# Side-chain changes in an antibody Fv modelled against a bacterial pilus assembly protein

Target, a bacterial pilus assembly protein: MRAIADTGFLVAFGNRNDAFHTWATKLAANVTEPLLTCEAVLAESAFHLGNAALVLDYVIEGLVRIAFDLTEHLPQIRELAARYADQQPDLADLCLIRMSELYPKHPVITTDVSDFRVYRRRKREAIPLIHPSTSKLPKHRQPS

Starting Fv: VH: DVQLQESGPSLVKPSQTLSLTCSVTGDSIEDLQLSWIRKFPGNRLEYMGYVLDEDNKGYNPSLKSRISITRDTSKNQYYLDLNSVTTEDTATYYCANTGMQYWGQGTLVTVSA VL: DIVLTQSPATLSVTPGNSVSLSCRASQSSDIFLHWYQQKSHESPRLLIKYVSSPLSGIPSRFSGSGSGTDFTLSINSVETEDFGMYFCQQFHNGIYTFGGGTKLEIK

The two are predicted to dock like this:
């Protein structure tokens, strides 16, 4: 499976008590090459998990690979920040939108579908997503 | 479908370097992570190390001074070099992908005078 | 220094009966604990990842459980094709380690 991993997925994977933990570990079990991510997502994940060593182990173990250079894409990210100012996207969201443009056949794996349904790549394209089914999950969610 | 196949000598003399190749078909290795694993007589498995790219490698500490894992993306191949072998390095050697879903068939290497 | 202790070393079972295989880790893990099967003259086969997540195509009679330092592979109603070696593996602090294995054999 080739995909881009967001913060919600990585937090769900690393936290046994997360409402989406079983979904995240089942999805991760079928990964045959590292999922793509960025440093902003890793930093946010480490903050939510309270465990930087665990998130670094995601990279070393090969669950994810850092595949984004923020400096190289600053103009495009700054434009996205202006376009979506009303949604108040964080830096990780902006990087993920840009990564979806760089890797157009990679869906974004997320636990927050509602936020990502608003974003567009390449001006007008919906971002393809992989997300949990809400019909089998507790209604109360916590992070991101 | 990704397929892995190990190749190299079946017999190596003590103190020599053991050199093996893992050939990959069905996908490019550019974004693949590969591991080497060996099985000793008596069915004990040992994880040897991995390579993602030239800057991202990890080796089992017990082998660190003797092991090198490399790749050549133009040939779609990975390589294992194990220096200064002894009879205790006699094992079946496997290559496996990220996540360990795909394994080569294994190659038996005997270290003997 | 990570050690995975598998017990028993050998387990004899009559087909149709259920078994549990133990893996005890010297370091705590809630995520990076995996189970493999290896039959004679075959390559290892990944069964269960991340403690309890079976791969596609793994028979439902296989299940994994546990947390902390104690993990279990369960096989409900062992079939003749299930005989062979079973290994646990942990990733912890940048280090991959296999257990010593449990041999499952016909009684």
């Amino acid at each position: 499976m080739r995909a881009i991993a967001d913060t919600g997925f990585l937090v769900a994977f690393g936290n046994r008590n997360d409402a989406f933990h079983t979904w995240a570990t089942k999805l991760a079990a079928n990964v045959t090459e590292p999922l793509l991510t960025c440093e902003a997502v890793l930093a946010e994940s480490a903050f939510h998990l309270g465990n930087a060593a665990l998130v670094l182990d995601y990279v070393i173990e090969g669950l994810v690979r850092i595949a984004f250079d923020l400096t190289e894409h600053l103009p495009q990210i700054r434009e996205l920040a202006a376009r979506y100012a009303d949604q108040q996207p964080d830096l990780a969201d902006l990087c993920l939108i840009r990564m979806s443009e760089l890797y157009p056949k990679h869906p974004v794996i997320t636990t927050d579908v509602s936020d990502f349904r608003v974003y567009r790549r390449r001006k007008r394209e919906a971002i393809p997503l992989i997300h949990p089914s809400t019909s089998k999950l507790p209604k109360h969610r916590q992070p991101s | 479908d990704v397929q892995l196949q190990e190749s190299g000598p079946s017999l190596v003399k003590p103190s020599q370097t053991l050199s093996l190749t893992c050939s990959v078909t069905g996908d490019s290795i550019e974004d693949l992570q590969l591991s080497w694993i060996r099985k000793f007589p008596g069915n004990r498995l040992e994880y040897m190390g991995y390579v993602l790219d030239e800057d991202n490698k990890g080796y089992n500490p017990s082998l660190k001074s003797r092991i090198s894992i490399t790749r050549d993306t133009s040939k779609n191949q990975y390589y294992l070099d194990l220096n200064s072998v002894t009879t205790e390095d006699t094992a079946t050697y496997y290559c496996a992908n990220t996540g360990m879903q795909y394994w080569g068939q294994g190659t038996l290497v005997t270290v003997s005078a | 220094d990570i050690v995975l202790t598998q017990s028993p070393a050998t387990l004899s079972v009559t087909p149709g009966n259920s078994v549990s295989l133990s893996c005890r880790a010297s370091q705590s893990s809630d995520i990076f604990l995996h189970w493999y099967q290896q039959k004679s003259h075959e390559s290892p086969r990944l069964l269960i990842k991340y403690v309890s997540s079976p791969l596609s195509g793994i028979p439902s009679r296989f299940s994994g459980s546990g947390s902390g330092t104690d993990f279990t592979l369960s096989i409900n109603s062992v079939e003749t094709e299930d005989f062979g070696m079973y290994f646990c593996q942990q990733f912890h602090n940048g280090i991959y380690t296999f257990g010593g294995g449990t041999k499952l054999e016909i009684k």

The site centred on two target stretches, Thr25 to Pro34 and Leu54 to Arg65, together with Phe13. It offered hydrophobic side chains, accessible backbone and the acidic Glu33, Asp57 and Glu61. Binder residues are marked HC (heavy chain) or LC (light chain) and numbered sequentially along each chain; unmarked residues belong to the target.

All structures and outcomes were computed, and none was measured. Each mutant was made from and compared with the reference, the best design up to that point.

## HC Thr98 to Glu and HC Gln101 to Val

This mutant ranked far worse than the starting reference. HC Val101 could not replace the glutamine's hydrogen bonds to the backbone of Ala29 and Val31. HC Glu98 gave up packing against Thr32 through Pro34 and lay near Glu61, where like charges may have repelled. Either change could have been responsible.

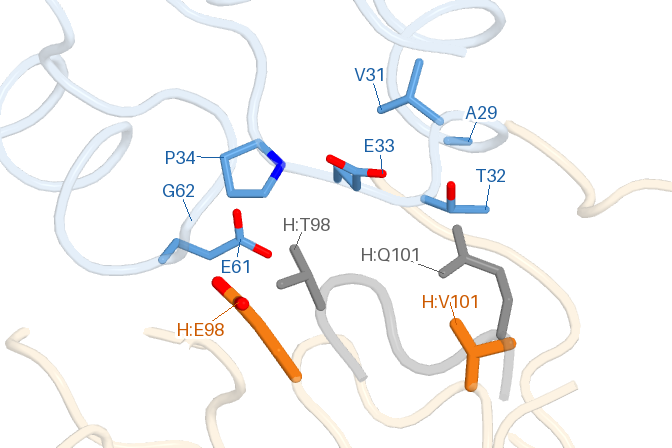
HC Thr98 to Glu and HC Gln101 to Val near Ala29, Thr32 and Glu61, with old side chains gray, new ones orange and target residues blue. Each close-up shows one of several predicted models, with close polar atoms joined by dashes; a bond that most other predictions lack is treated as absent in the text.

## HC Asn97 to Ile and LC Ile31 to Val

These changes were predicted to be deleterious. HC Asn97 had hydrogen-bonded to the Thr32 backbone, which an isoleucine side chain cannot do, although HC Thr98 gained such a bond. The shorter LC Val31 kept Phe13 but no longer reached Gly14.

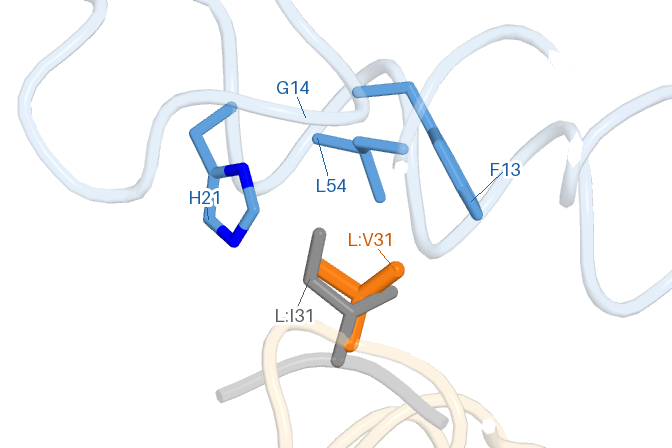
LC Ile31 to Val beside Phe13 and Gly14.

## HC Gln101 to Val and LC Asp30 to Ser

The pair gave a poorer predicted binder. HC Val101 rested against Thr32 but again lacked the bonds to Ala29 and Val31, while LC Ser30 lost a backbone hydrogen bond to Arg16. Two setbacks with this valine suggested that the glutamine amide mattered, though neither isolated it.

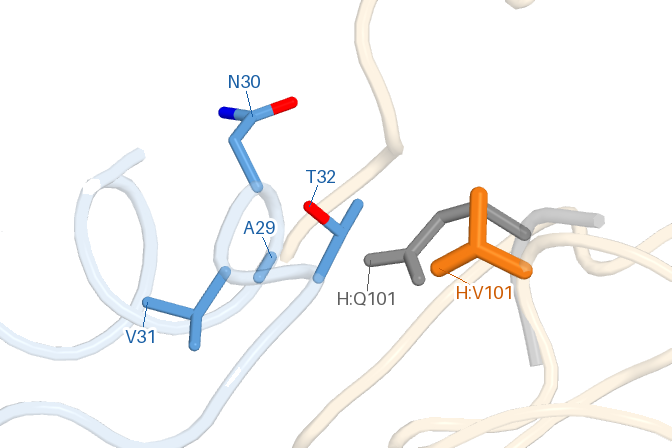
HC Gln101 to Val beside Ala29, Val31 and Thr32.

## LC Leu55 to Tyr and LC Phe91 to Leu

This mutant scored above the reference and replaced it. LC Leu55 had only grazed Ala29 and Asn30, whereas the larger tyrosine packed against Asn30. LC Leu91 preserved the phenylalanine's contacts with Asp57, Ile60 and Glu61, so these did not require a ring.

Elsewhere, HC Tyr50 gained contact with Ile60 and LC Phe32 with Leu54, and HC Asp31 switched its salt bridge from Arg65 to Arg2. The new packing may have outweighed contacts lost at Arg65 and Thr32, but neither change could be credited alone.

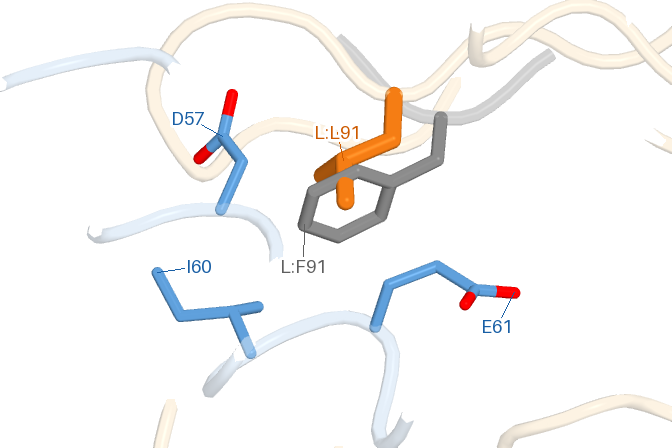
LC Phe91 to Leu beside Asp57, Ile60 and Glu61.

## LC Ser53 to Tyr and LC Asn93 to Ser

The result was expected to be a weaker binder than the new reference. LC Tyr53 exchanged the serine's hydrogen bond to Thr25 for packing along Thr25, Lys26 and Ala29. LC Ser93 lost a backbone hydrogen bond to Asp57. The added surface apparently did not repay the polar losses.

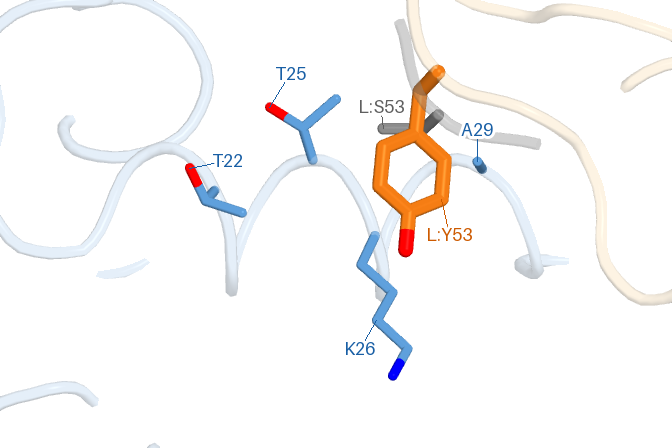
LC Ser53 to Tyr beside Thr25, Lys26 and Ala29.

## LC Ser29 to Val and LC Tyr55 to Ile

This combination ranked worse. LC position 29 made no lasting target contact with either side chain, while LC Ile55 lay against Ala29 instead of Asn30. Loss of the tyrosine's packing was therefore the likelier cause, although the valine could have acted indirectly.

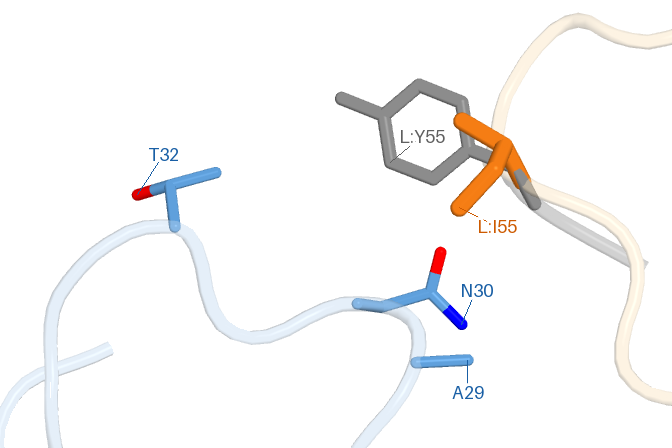
LC Tyr55 to Ile beside Ala29 and Asn30.

## HC Thr98 to Asn and LC Tyr50 to Ile

The mutant scored far below the reference. LC Tyr50 had spanned Phe13, Thr25, Ala28 and Ala29 and hydrogen-bonded to Glu61; isoleucine retained only Phe13 and Ala28. HC Asn98 gained a bond to the Ile60 backbone, which pointed to the missing tyrosine as the main cost.

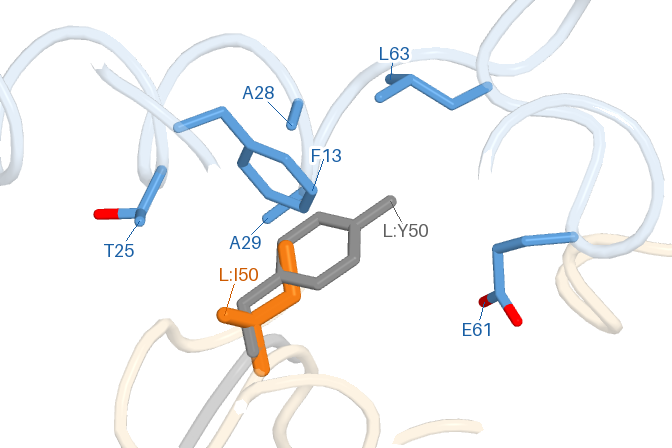
LC Tyr50 to Ile among Phe13, Thr25, Ala28 and Glu61.

## HC Tyr102 to Phe and LC Ile31 to Leu

Together these changes were predicted to be neutral, and they were not kept. HC Phe102 still met Thr32, and LC Leu31 still met Phe13. Neither the tyrosine hydroxyl nor the isoleucine's branching appeared essential.

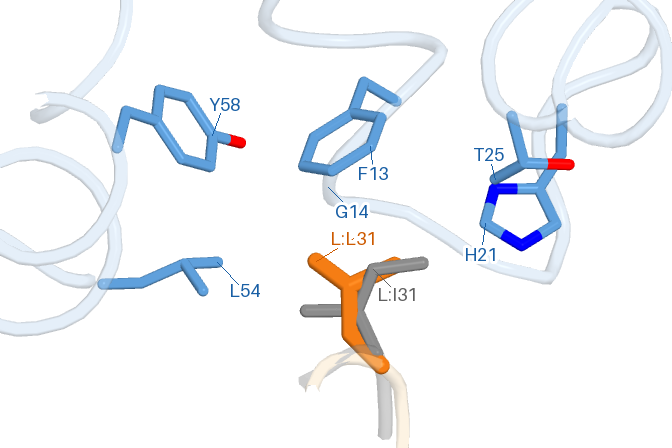
LC Ile31 to Leu near Phe13, Gly14 and Leu54.

## HC Tyr102 to Asn and LC Phe32 to Tyr

A much poorer predicted binder resulted. HC Asn102 lost the Thr32 contact that both aromatic residues had made. LC Tyr32 hydrogen-bonded to the Leu54 backbone but left Phe13, perhaps shifting to accommodate its hydroxyl. HC Gln101 also lost its bond to Ala29.

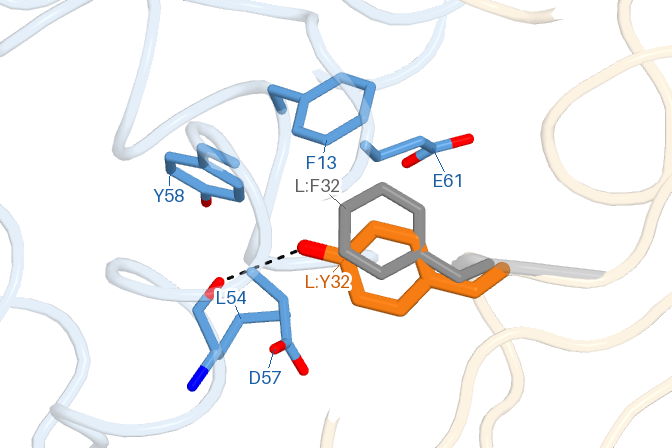
LC Phe32 to Tyr among Phe13, Leu54 and Tyr58.

## HC Gln33 to Tyr and LC Leu91 to Lys

These changes were predicted to be strongly deleterious. HC Tyr33 kept Pro34 and added contacts with Glu33 and Arg65. LC Lys91 bonded to the Ile60 backbone but stopped packing against Asp57 and Ile60, and the salt bridge from LC Lys49 to Glu61 disappeared. Despite the nearby acids, LC position 91 seemed better suited to a hydrophobic residue.

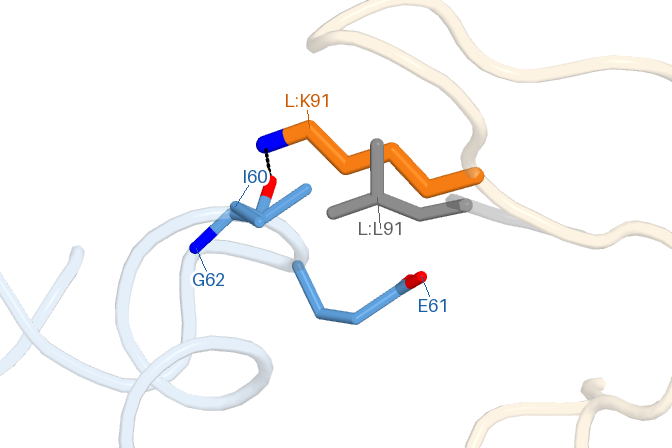
LC Leu91 to Lys near Ile60 and Glu61, with the old binder laid onto the new pose.

## LC Ile31 to Leu and LC Tyr50 to Trp

This mutant ranked far worse. LC Trp50 lost the tyrosine's Thr25 contact and its hydrogen bond to Glu61, while LC Leu31 moved from Phe13 to Leu54. LC Phe32 also left Phe13. Because the leucine had been tolerated earlier, the bulkier indole was the more probable cause.

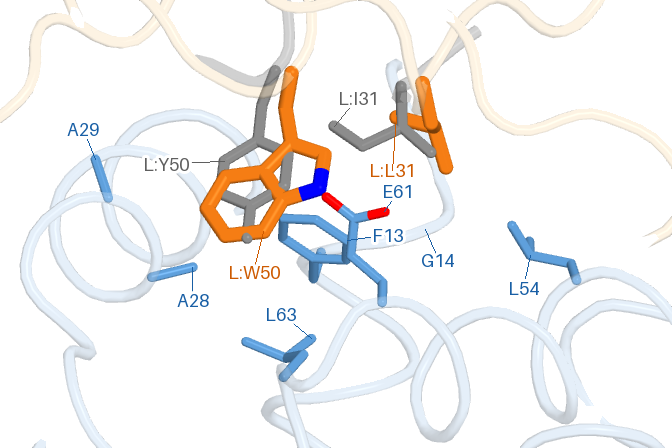
LC Tyr50 to Trp and LC Ile31 to Leu around Phe13, Ala28, Leu54 and Glu61.

## HC Thr98 to Glu and LC Ile31 to Val

The pair scored below the reference. LC Val31 kept Phe13, and HC Glu98 packed against Pro34 and Gly62, where threonine had made little contact. However, HC Asp27 and HC Asp31 lost their salt bridges to Arg2. Extra negative charge near Glu61 may have unsettled the heavy chain, though the valine could also have contributed.

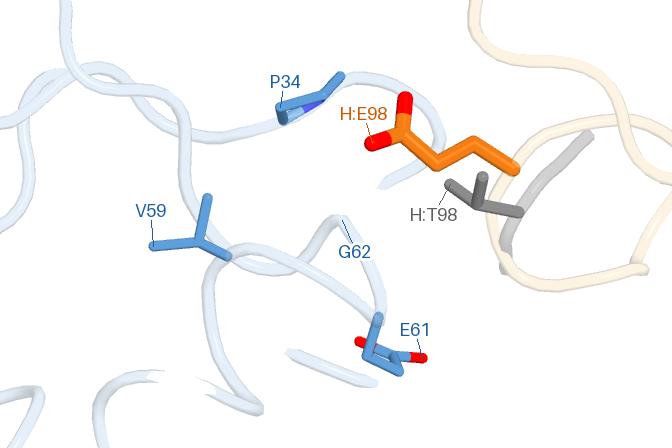
HC Thr98 to Glu near Pro34, Glu61 and Gly62.

## HC Tyr50 to Leu and LC Pro54 to Ala

The mutant ranked about level with the reference, which was retained. HC Leu50 only brushed Ile60, against which the tyrosine had packed, and LC position 54 remained peripheral. Neither original side chain appeared to contribute much.

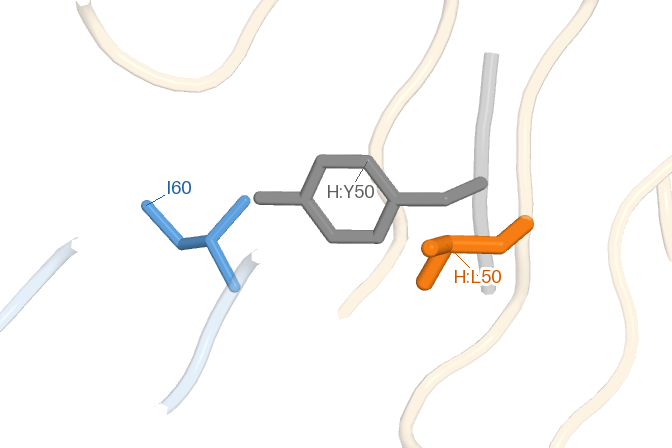
HC Tyr50 to Leu beside Ile60.

## HC Thr98 to Gln and LC Asn93 to Gly

This mutant was a better predicted binder and became the reference. Where threonine had scarcely reached the target, HC Gln98 hydrogen-bonded to the Ile60 backbone and packed against Gly62, offering glutamate's length without its charge. LC Gly93 and LC Gly94 lost backbone bonds to Asp57, while LC His34 and LC Tyr96 gained bonds to Glu61. The glutamine was a plausible source of the gain but was not tested alone.

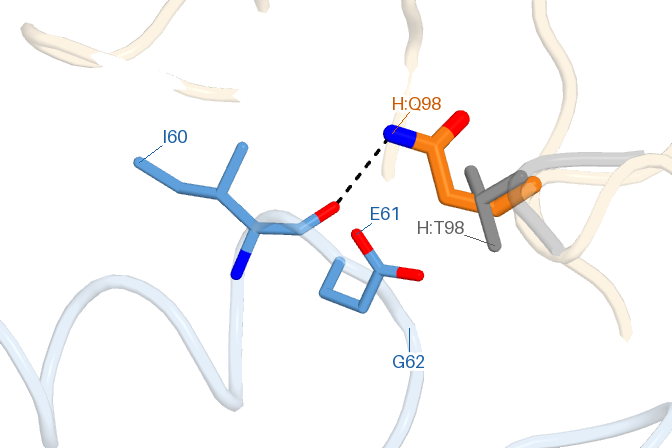
HC Thr98 to Gln beside Ile60, Glu61 and Gly62.

## LC Phe32 to Gln and LC Gly94 to Asp

These changes were expected to give a much weaker binder. The complex could not be modelled reliably, so the new contacts were unknown. LC Phe32 had covered Phe13, Leu54, Asp57, Tyr58 and Glu61, and LC Gly94 had lain near Asp57. Lost aromatic packing and charge repulsion were both possible explanations.

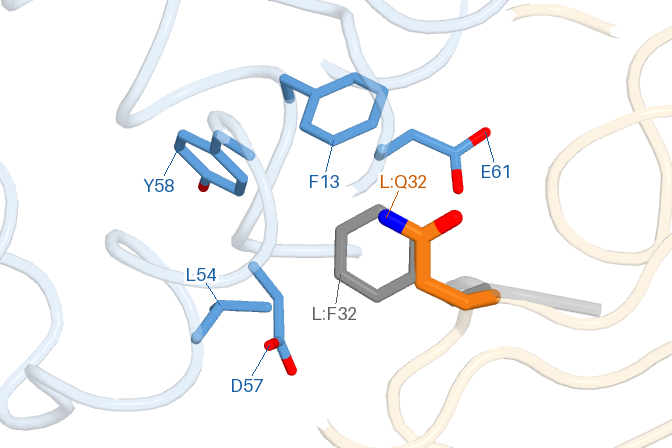
LC Phe32 to Gln near Phe13, Leu54 and Tyr58, with the mutant laid onto the reference pose.

## LC Ile31 to Trp and LC Tyr50 to Gly

This mutant scored far below the reference, and its placement on the target was uncertain. Glycine removed the ring that had spanned Phe13, Thr25, Ala28, Ala29 and Glu61. Tryptophan may also have been too large for the isoleucine's place beside Phe13.

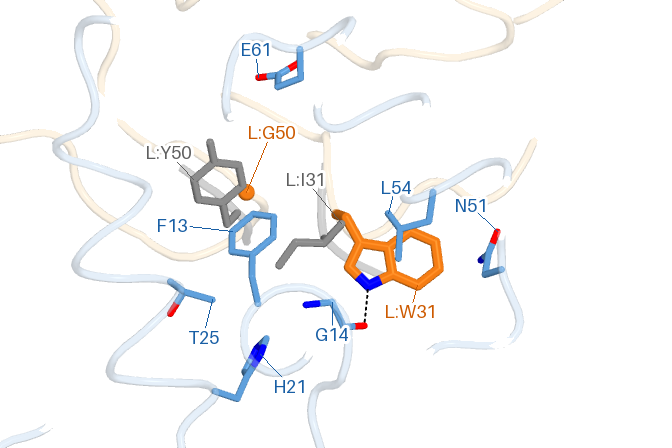
LC Ile31 to Trp and LC Tyr50 to Gly with Phe13, Thr25 and Glu61.

## The final design and the target's preferences

The best design carried LC Leu55 to Tyr, LC Phe91 to Leu, HC Thr98 to Gln and LC Asn93 to Gly. It ranked better than the start, and its interface was predicted with confidence.

Final Fv: VH: DVQLQESGPSLVKPSQTLSLTCSVTGDSIEDLQLSWIRKFPGNRLEYMGYVLDEDNKGYNPSLKSRISITRDTSKNQYYLDLNSVTTEDTATYYCANQGMQYWGQGTLVTVSA VL: DIVLTQSPATLSVTPGNSVSLSCRASQSSDIFLHWYQQKSHESPRLLIKYVSSPYSGIPSRFSGSGSGTDFTLSINSVETEDFGMYFCQQLHGGIYTFGGGTKLEIK

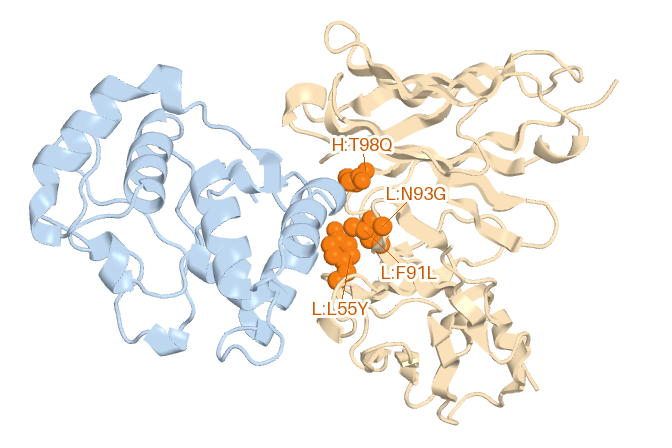
The final complex, with the target pale blue, the binder pale orange and side chains that differ from the start as orange spheres.

Because changes came in pairs, preferences at single positions remained inferences. On the light chain, the predictions favored close packing against the target's helices: LC Tyr50 and LC Phe32 around Phe13 and Glu61, isoleucine or leucine at LC position 31, LC Tyr55 on Asn30, and hydrophobic LC Leu91 against Ile60. On the heavy chain, they favored neutral amides bonding to target backbone, namely HC Asn97, HC Gln98 and HC Gln101, with an aromatic ring at HC position 102 against Thr32.

The predictions disfavored designs that shrank or enlarged LC Tyr50, made LC Phe32 more polar, or traded the hydrogen bonds of HC Asn97, HC Gln101 or LC Ser53 for hydrophobic bulk. They also ran against added charge of either sign near Asp57 and Glu61.